Student: The target is the MazG nucleotide pyrophosphohydrolase domain-containing protein from Actinomycetes, and the binder is a nanobody of 125 residues.
Target sequence: MTPDQWAAIRDLVEWLDAVNGEGEQETAMRLMKLAEESGEVMQAYIGARGQNPRKGRTHTSEDVAAELCDVILTAAVALHRFTGDPAATLDARIREVARRSRSPREQGVPGVPAPSGRGPEQPRPPGQVRE
Starting nanobody: QVQLVETGGGLVQAGGSLRLSCAASGRLSSNYLMAWFRQAPGTEREFVALIAYSGRPLYADSVKGRFVISRDNDKNMAYLQMNSLKSEDTAIYYCGAAQTSNGIFYYRAKKYDYWGQGTQVTVSS

The predicted pose of the binder on its target:
Amino acid sequence: MTPDQWAAIRDLVEWLDAVNGEGEQETAMRLMKLAEESGEVMQAYIGARGQNPRKGRTHTSEDVAAELCDVILTAAVALHRFTGDPAATLDARIREVARRSRSPREQGVPGVPAPSGRGPEQPRPPGQVRE
Amino acid sequence: QVQLVETGGGLVQAGGSLRLSCAASGRLSSNYLMAWFRQAPGTEREFVALIAYSGRPLYADSVKGRFVISRDNDKNMAYLQMNSLKSEDTAIYYCGAAQTSNGIFYYRAKKYDYWGQGTQVTVSS
Repeated sequence: MTPDQWAAIRDLVEWLDAVNGEGEQETAMRLMKLAEESGEVMQAYIGARGQNPRKGRTHTSEDVAAELCDVILTAAVALHRFTGDPAATLDARIREVARRSRSPREQGVPGVPAPSGRGPEQPRPPGQVRE
Repeated sequence: QVQLVETGGGLVQAGGSLRLSCAASGRLSSNYLMAWFRQAPGTEREFVALIAYSGRPLYADSVKGRFVISRDNDKNMAYLQMNSLKSEDTAIYYCGAAQTSNGIFYYRAKKYDYWGQGTQVTVSS
């Protein structure tokens, strides 16, 4: 995101703070809005594929892109509640993720073990489970 | 259930003024904003102005300095004073209401819970 885009988002945050307040309940509502907007992405995707037989195709791929942009904007708005410099915070996170994706392979480090998949699905160290 | 009814549309000369009113049946809770959108033929509904329950407004850039939105919470009314009207302002004007939790998407008509039937504004040159 460009500096002008961050400035526009800050103006939206300032308006929203003035209208809804800046308390803990408003912070929670901004985070819950992220879940709502994520659900709208899936609705648009289902609609673009025509997966509801009662309705047929109700959306386009452009609608899916617009809903994804709304998720990004909702997250950027909420981020202002947790850092005084949202632009720098996001930039640092992007650089960190990009560095991790390249560094083991790009540096020739002998196979850094994938943490067992690590992530979510899977596995063993004790702690994750079943289904 | 809330119903919204717009009044005050009509024909006006360019440079003239017009005042739109929106009456809400039943009481809107304090977490609702009221807004005006407009739609010219062949276009999508376009955000014009909104007003929060507190009286804090926002305007589309195209109407800033010319339009003034206000609200009477006791009467469940919102008003749009339109000054220095231009032919580009010709449209059907719709009153809408939405929860302020949707606030950053105030320009998106789909985020609004209630709509009026619209009132025609025609600006002649």
What is this target, and what does its binding site look like?

Tutor: MazG-type enzymes hydrolyse nucleoside triphosphates, releasing pyrophosphate. The sequence here may be one domain of the full protein. Everything we discuss is computed, not measured: the structures are models of the two chains together, and the binding outcomes are predictions drawn from them. Residues are numbered sequentially along each chain, so the nanobody numbers don't follow an antibody scheme.

The modelled site is all helix, with two characters. One part is greasy: the target's L12, W15, L16, V19, L73 and V77. The other is charged, with E36, E37, E40, E67 and D70 giving it a strongly acidic feel and K33 as a lone positive charge among them. In the starting model, the binder's CDR2 residues L50, A52, R56 and L58 cover W15, A18 and V19. Its CDR3 reaches the rest: T100 hydrogen-bonds to N20, I104 sits against L12 and V77, and R108, K110 and K111 pair with the acids.

Student: Start with CDR3, where F105 lies against the target's E37, D70 and L73. What's the binding outcome of F105L?

Tutor: A predicted improvement, so F105L is carried forward and becomes the best design so far. L105 still touches E37 and D70 but gives up L73. Elsewhere in the binder, Y107 gains a hydrogen bond to D70, R56 reaches V19, and N102 now lies against K33 as well as hydrogen-bonding to it. A likely reason is that the smaller leucine lets the neighbouring residues settle better.

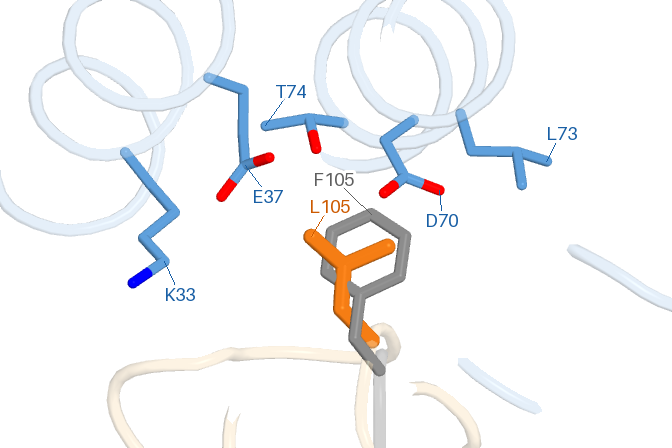
Close-up of F105L, with the old side chain in gray, the new one in orange and the target's K33, E37, D70, L73 and T74 in blue. Each close-up shows one of several predicted models, with close polar atoms joined by dashes; the text follows the consensus of the predictions, so the two can differ.

Student: N102 hydrogen-bonds to the target's K33. Summarise the binding consequence of the N102D variant.

Tutor: Reduced binding, by the prediction, so N102 stays. D102 does form a salt bridge with K33, which sounds like an upgrade from a neutral hydrogen bond. But it also brings a negative charge close to the target's E36. The repulsion there probably cancels what the salt bridge offers: K33 has acidic neighbours, and a neutral polar side chain avoids offending them.

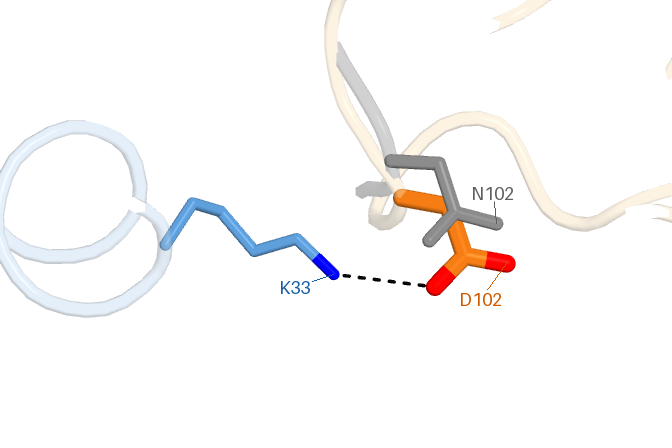
Close-up of N102D beside the target's K33.

Student: T100 touches V19 and hydrogen-bonds to N20 through both its backbone and its side chain. Tell me plainly whether T100E helps or harms the binder's binding.

Tutor: It harms it, according to the model, and T100 is kept. E100 makes only marginal contact with V19 and N20, and both hydrogen bonds disappear. There are small gains nearby, with A52 reaching W15, I104 reaching L16 and Y107 reaching L73, but N102 loses its packing on K33 and I104 loses L12. The plausible reading is that a longer, charged side chain can't replace a compact one that suits both a greasy and a polar neighbour.

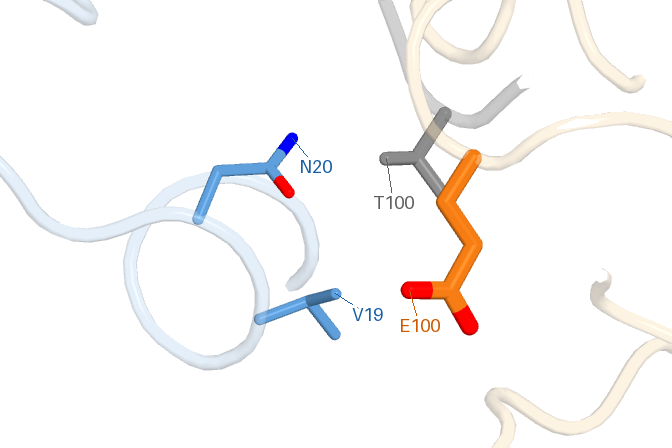
Close-up of T100E beside the target's V19 and N20.

Student: Over to CDR2. A52 is a small residue resting on V19. What's the binding outcome of A52F?

Tutor: A large predicted reduction, so the best design so far keeps A52. F52 actually touches more of the target, covering W15 as well as V19. The cost shows up in CDR3, where T100 loses V19, N102 loses its packing on K33 and I104 loses L12. Phenylalanine is probably too big for this spot and disturbs the loop next to it.

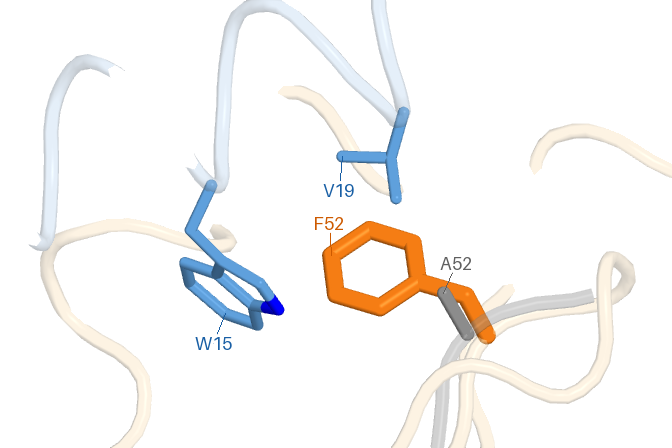
Close-up of A52F beside the target's W15 and V19.

Student: L50 lies against W15. Summarise the binding consequence of the L50T variant.

Tutor: Essentially unaltered binding is predicted, and the mutation is not carried forward. T50 makes only slight contact with W15, but the binder's own L33 moves into contact with that tryptophan. That substitution may be why the loss costs so little.

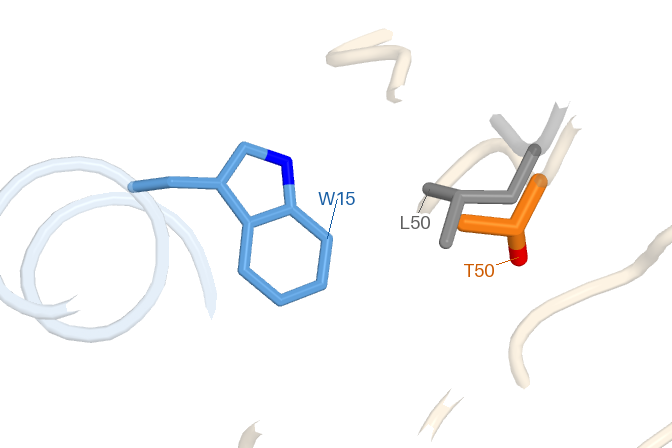
Close-up of L50T beside the target's W15.

Student: Back to A52, this time with a ring that carries a hydroxyl. Does A52Y help or harm the binder's binding?

Tutor: It harms it, and by a wide margin in the predictions, so A52 remains. The model doesn't settle on a reliable placement for this variant, so there are no contacts to interpret. Size is the likely problem, since tyrosine is about as bulky as the phenylalanine tried here before.

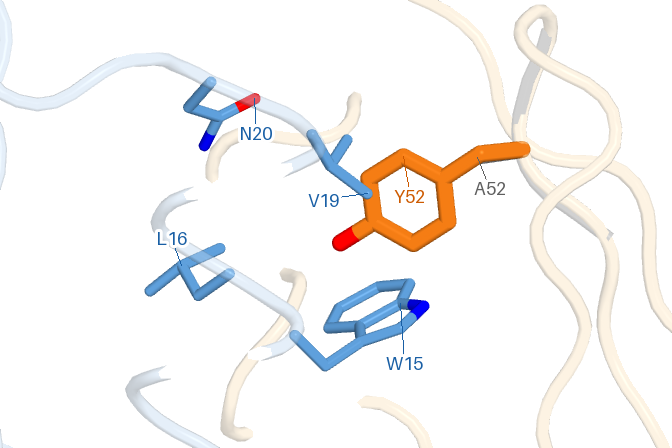
Close-up of A52Y, with the variant laid onto the earlier design's pose, near the target's W15, L16, V19 and N20.

Student: R56 packs against A18 and V19 in the best design so far. What's the binding outcome of R56V?

Tutor: A large reduction, as modelled, and R56 is retained. V56 loses both A18 and V19 and only grazes W15. I104 gains L73 and Y106 gains W15, while N102 loses its packing on K33. Valine is greasy enough for this surface but much shorter than arginine, so reach is probably what's missing.

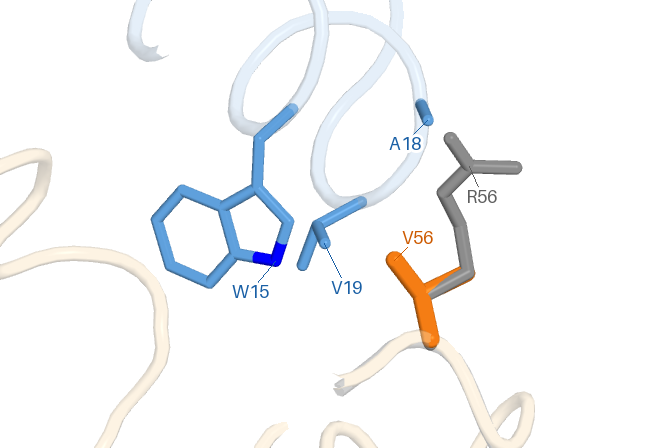
Close-up of R56V beside the target's W15, A18 and V19.

Student: Position 105 now holds a leucine against E37 and D70. Summarise the binding consequence of the L105I variant.

Tutor: Reduced binding is predicted, so L105 stays. I105 keeps D70 but loses E37, and N102 no longer packs on K33. A52, R56 and Y106 all pick up W15, yet that doesn't rescue the variant. Isoleucine is as greasy as leucine and the same size, so the difference presumably lies in its shape, which branches closer to the backbone.

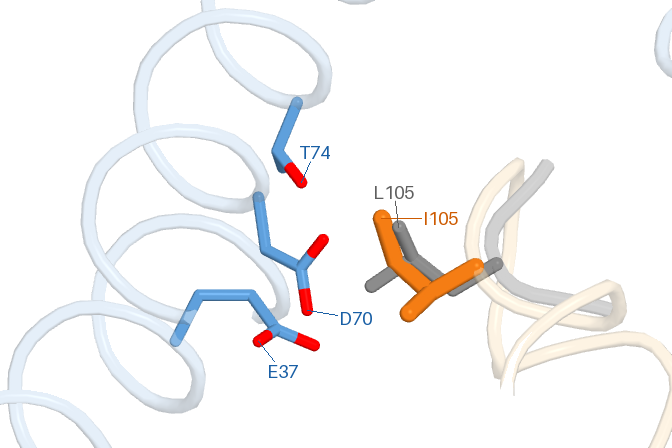
Close-up of L105I beside the target's E37, D70 and T74.

Student: G103 has no side chain and only brushes W15 and L16. Tell me plainly whether G103L helps or harms binding.

Tutor: Neither, really, as far as the predictions can tell, and G103 is kept. L103 packs on W15, L16 and V19, R56 gains W15, P57 gains a backbone hydrogen bond to W15, and S101 touches M29. Against that, N102 loses its packing on K33 and I104 loses L12. The new greasy contacts may simply be offset by the ones given up.

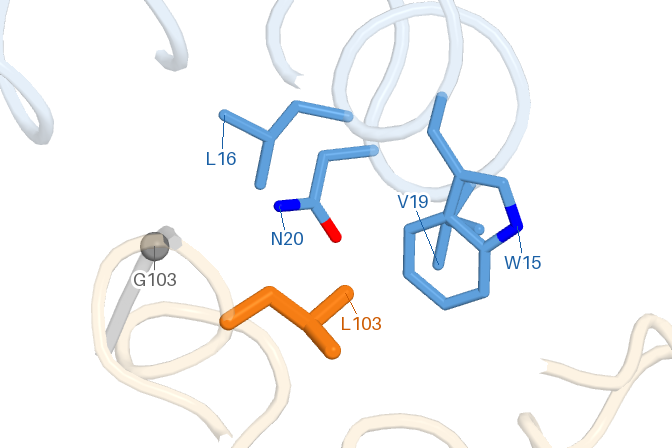
Close-up of G103L beside the target's W15, L16, V19 and N20.

Student: R108 makes salt bridges with E67 and D70. What's the binding outcome of R108D?

Tutor: A predicted reduction, so R108 stays in place. The mutation reverses the charge: D108 loses both salt bridges and sits close to D70, negative against negative. The binder's lysines rearrange, with K110 switching from E40 and E67 to D63, and K111 picking up E67. T100 also loses its backbone hydrogen bond to N20. Repulsion from the acidic patch is the natural explanation.

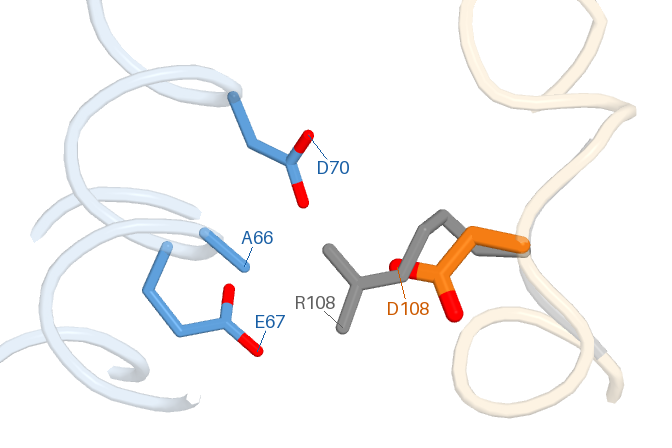
Close-up of R108D beside the target's A66, E67 and D70.

Student: S54 in CDR2 has no steady contact with the target. Summarise the binding consequence of the S54N variant.

Tutor: Enhanced binding, in the predictions. S54N joins F105L in the best design so far. The side chain of N54 hydrogen-bonds to the backbone of A18, R56 gains a backbone hydrogen bond to W15, and L58 extends onto L12. R56 gives up V19 in exchange. Asparagine's longer polar side chain probably reaches a partner that serine could not.

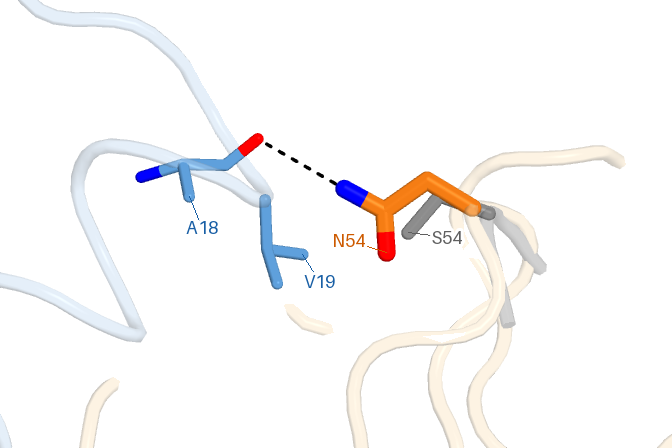
Close-up of S54N beside the target's A18 and V19.

Student: Does G103W, at the glycine near W15 and L16, help or harm the binder's binding?

Tutor: It harms it badly, by the model's estimate, so G103 stays. W103 packs on L12, W15 and L16, and A52 and R56 gain contacts too. But the backbone hydrogen bond from R56 to W15 goes, and so does L58's hold on L12. Leucine was tolerated here in the earlier background, so bulk is the likeliest culprit.

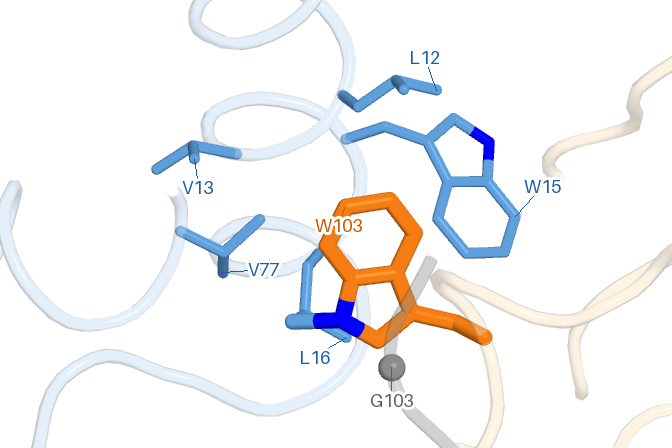
Close-up of G103W beside the target's L12, V13, W15, L16 and V77.

Student: With so many acids around L105, what's the binding outcome of L105R?

Tutor: A reduction is predicted, and L105 is kept. R105 still packs on E37 and D70 and adds a salt bridge with E37, but it also brings a positive charge close to K33. A52 gains W15 and I104 gains L73, while L58 loses L12. The repulsion from K33 may outweigh the new salt bridge.

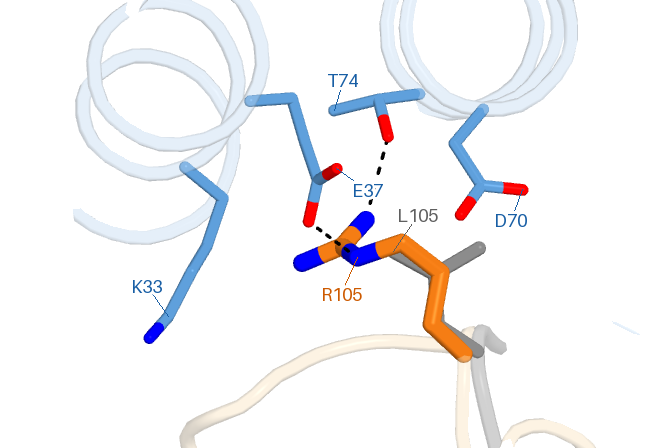
Close-up of L105R beside the target's K33, E37, D70 and T74.

Student: Summarise the binding consequence of the L50Y variant, which puts an aromatic ring opposite W15.

Tutor: Binding is predicted to be much reduced, so L50 remains. Y50 still packs on W15, A52 and R56 gain that same tryptophan, and I104 gains L16. The only favourable contact lost is Y106 on L12. That seems too little to account for so large a drop; tyrosine's extra bulk may be involved, but the contacts don't show how.

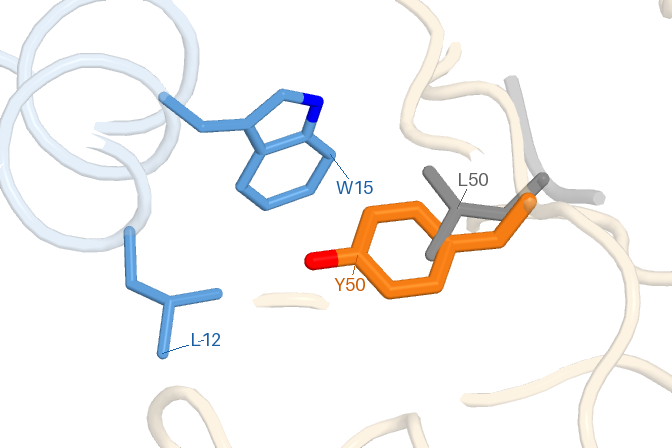
Close-up of L50Y beside the target's L12 and W15.

Student: Now that N54 is in place, does L105F help or harm binding?

Tutor: It harms it, with a large predicted drop, and L105 stays. F105 touches the same E37 and D70 as leucine does. The losses are in CDR2, where R56 gives up its backbone hydrogen bond to W15 and L58 gives up L12. R56 regains V19 and I104 gains L16, without making up for it. This agrees with the earlier result at this position, and the bulkier ring again looks like the problem.

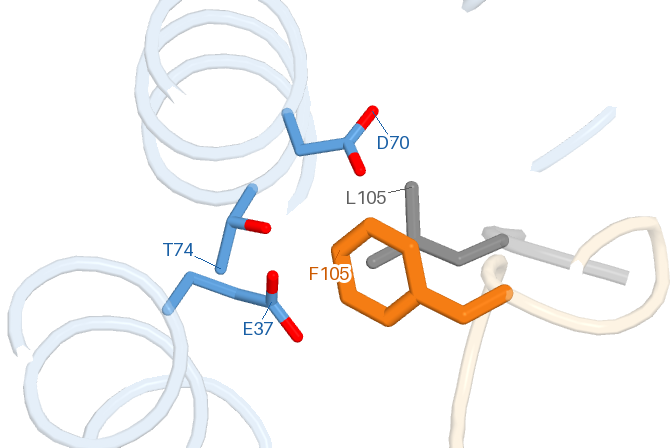
Close-up of L105F beside the target's E37, D70 and T74.

Student: L58 packs on both L12 and W15. What's the binding outcome of L58H?

Tutor: A large reduction, again as predicted, so L58 is kept. H58 has no steady contact with the target, and R56 loses its backbone hydrogen bond to W15. Histidine is more polar than leucine, which probably makes it a poor match for this greasy part of the site.

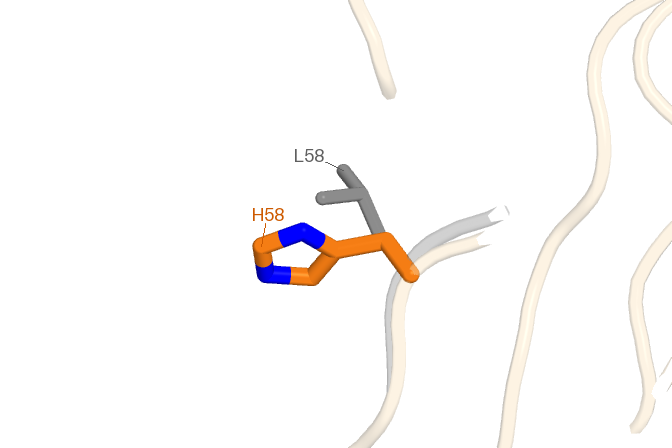
Close-up of L58H, with the old binder laid onto the new pose; no target residue is close enough to be drawn.

Student: So which design comes out on top?

Tutor: The one carrying S54N/F105L. It is predicted to bind far better than the starting nanobody, and its modelled interface is confident, though whether it really binds is unknown.
Final nanobody: QVQLVETGGGLVQAGGSLRLSCAASGRLSSNYLMAWFRQAPGTEREFVALIAYNGRPLYADSVKGRFVISRDNDKNMAYLQMNSLKSEDTAIYYCGAAQTSNGILYYRAKKYDYWGQGTQVTVSS

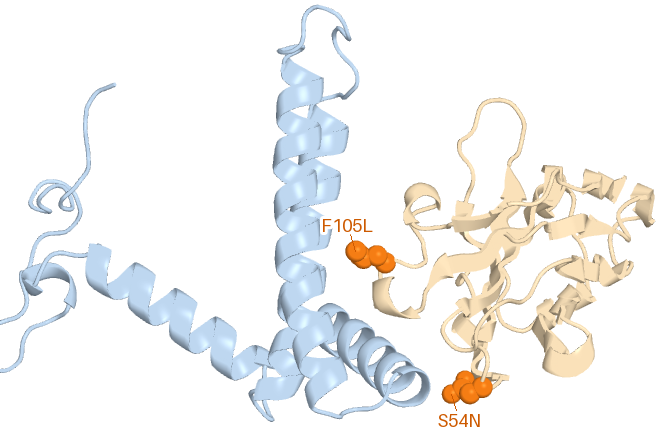
The whole final complex, with the target in pale blue, the binder in pale orange and the side chains that differ from the start shown as orange spheres.

Student: What does this target want from a binder, then?

Tutor: The predictions favor matching each part of the site in both chemistry and size. Around the target's W15 and L12, they favor a greasy L58, and at position 50 a modest side chain: leucine and threonine come out about level, while tyrosine does badly. Position 52 should stay small, since both aromatic rings tried there fare far worse. R56 needs its length, and N54 earns its place with a hydrogen bond to the backbone of A18.

In CDR3, T100 suits V19 and N20 together, and a neutral N102 suits K33 better than an acid does. Position 103 accepts glycine or leucine but not tryptophan. Position 105 favors leucine over phenylalanine, isoleucine and arginine. Facing E67 and D70, keep R108 positive; K110 and K111 also pair with the acids, though neither was varied, so their importance is only inferred.

What to avoid is bulk squeezed in beside W15, negative charge near the acidic patch, and the assumption that more contacts mean better binding. Several variants here gain contacts and are still predicted to do worse.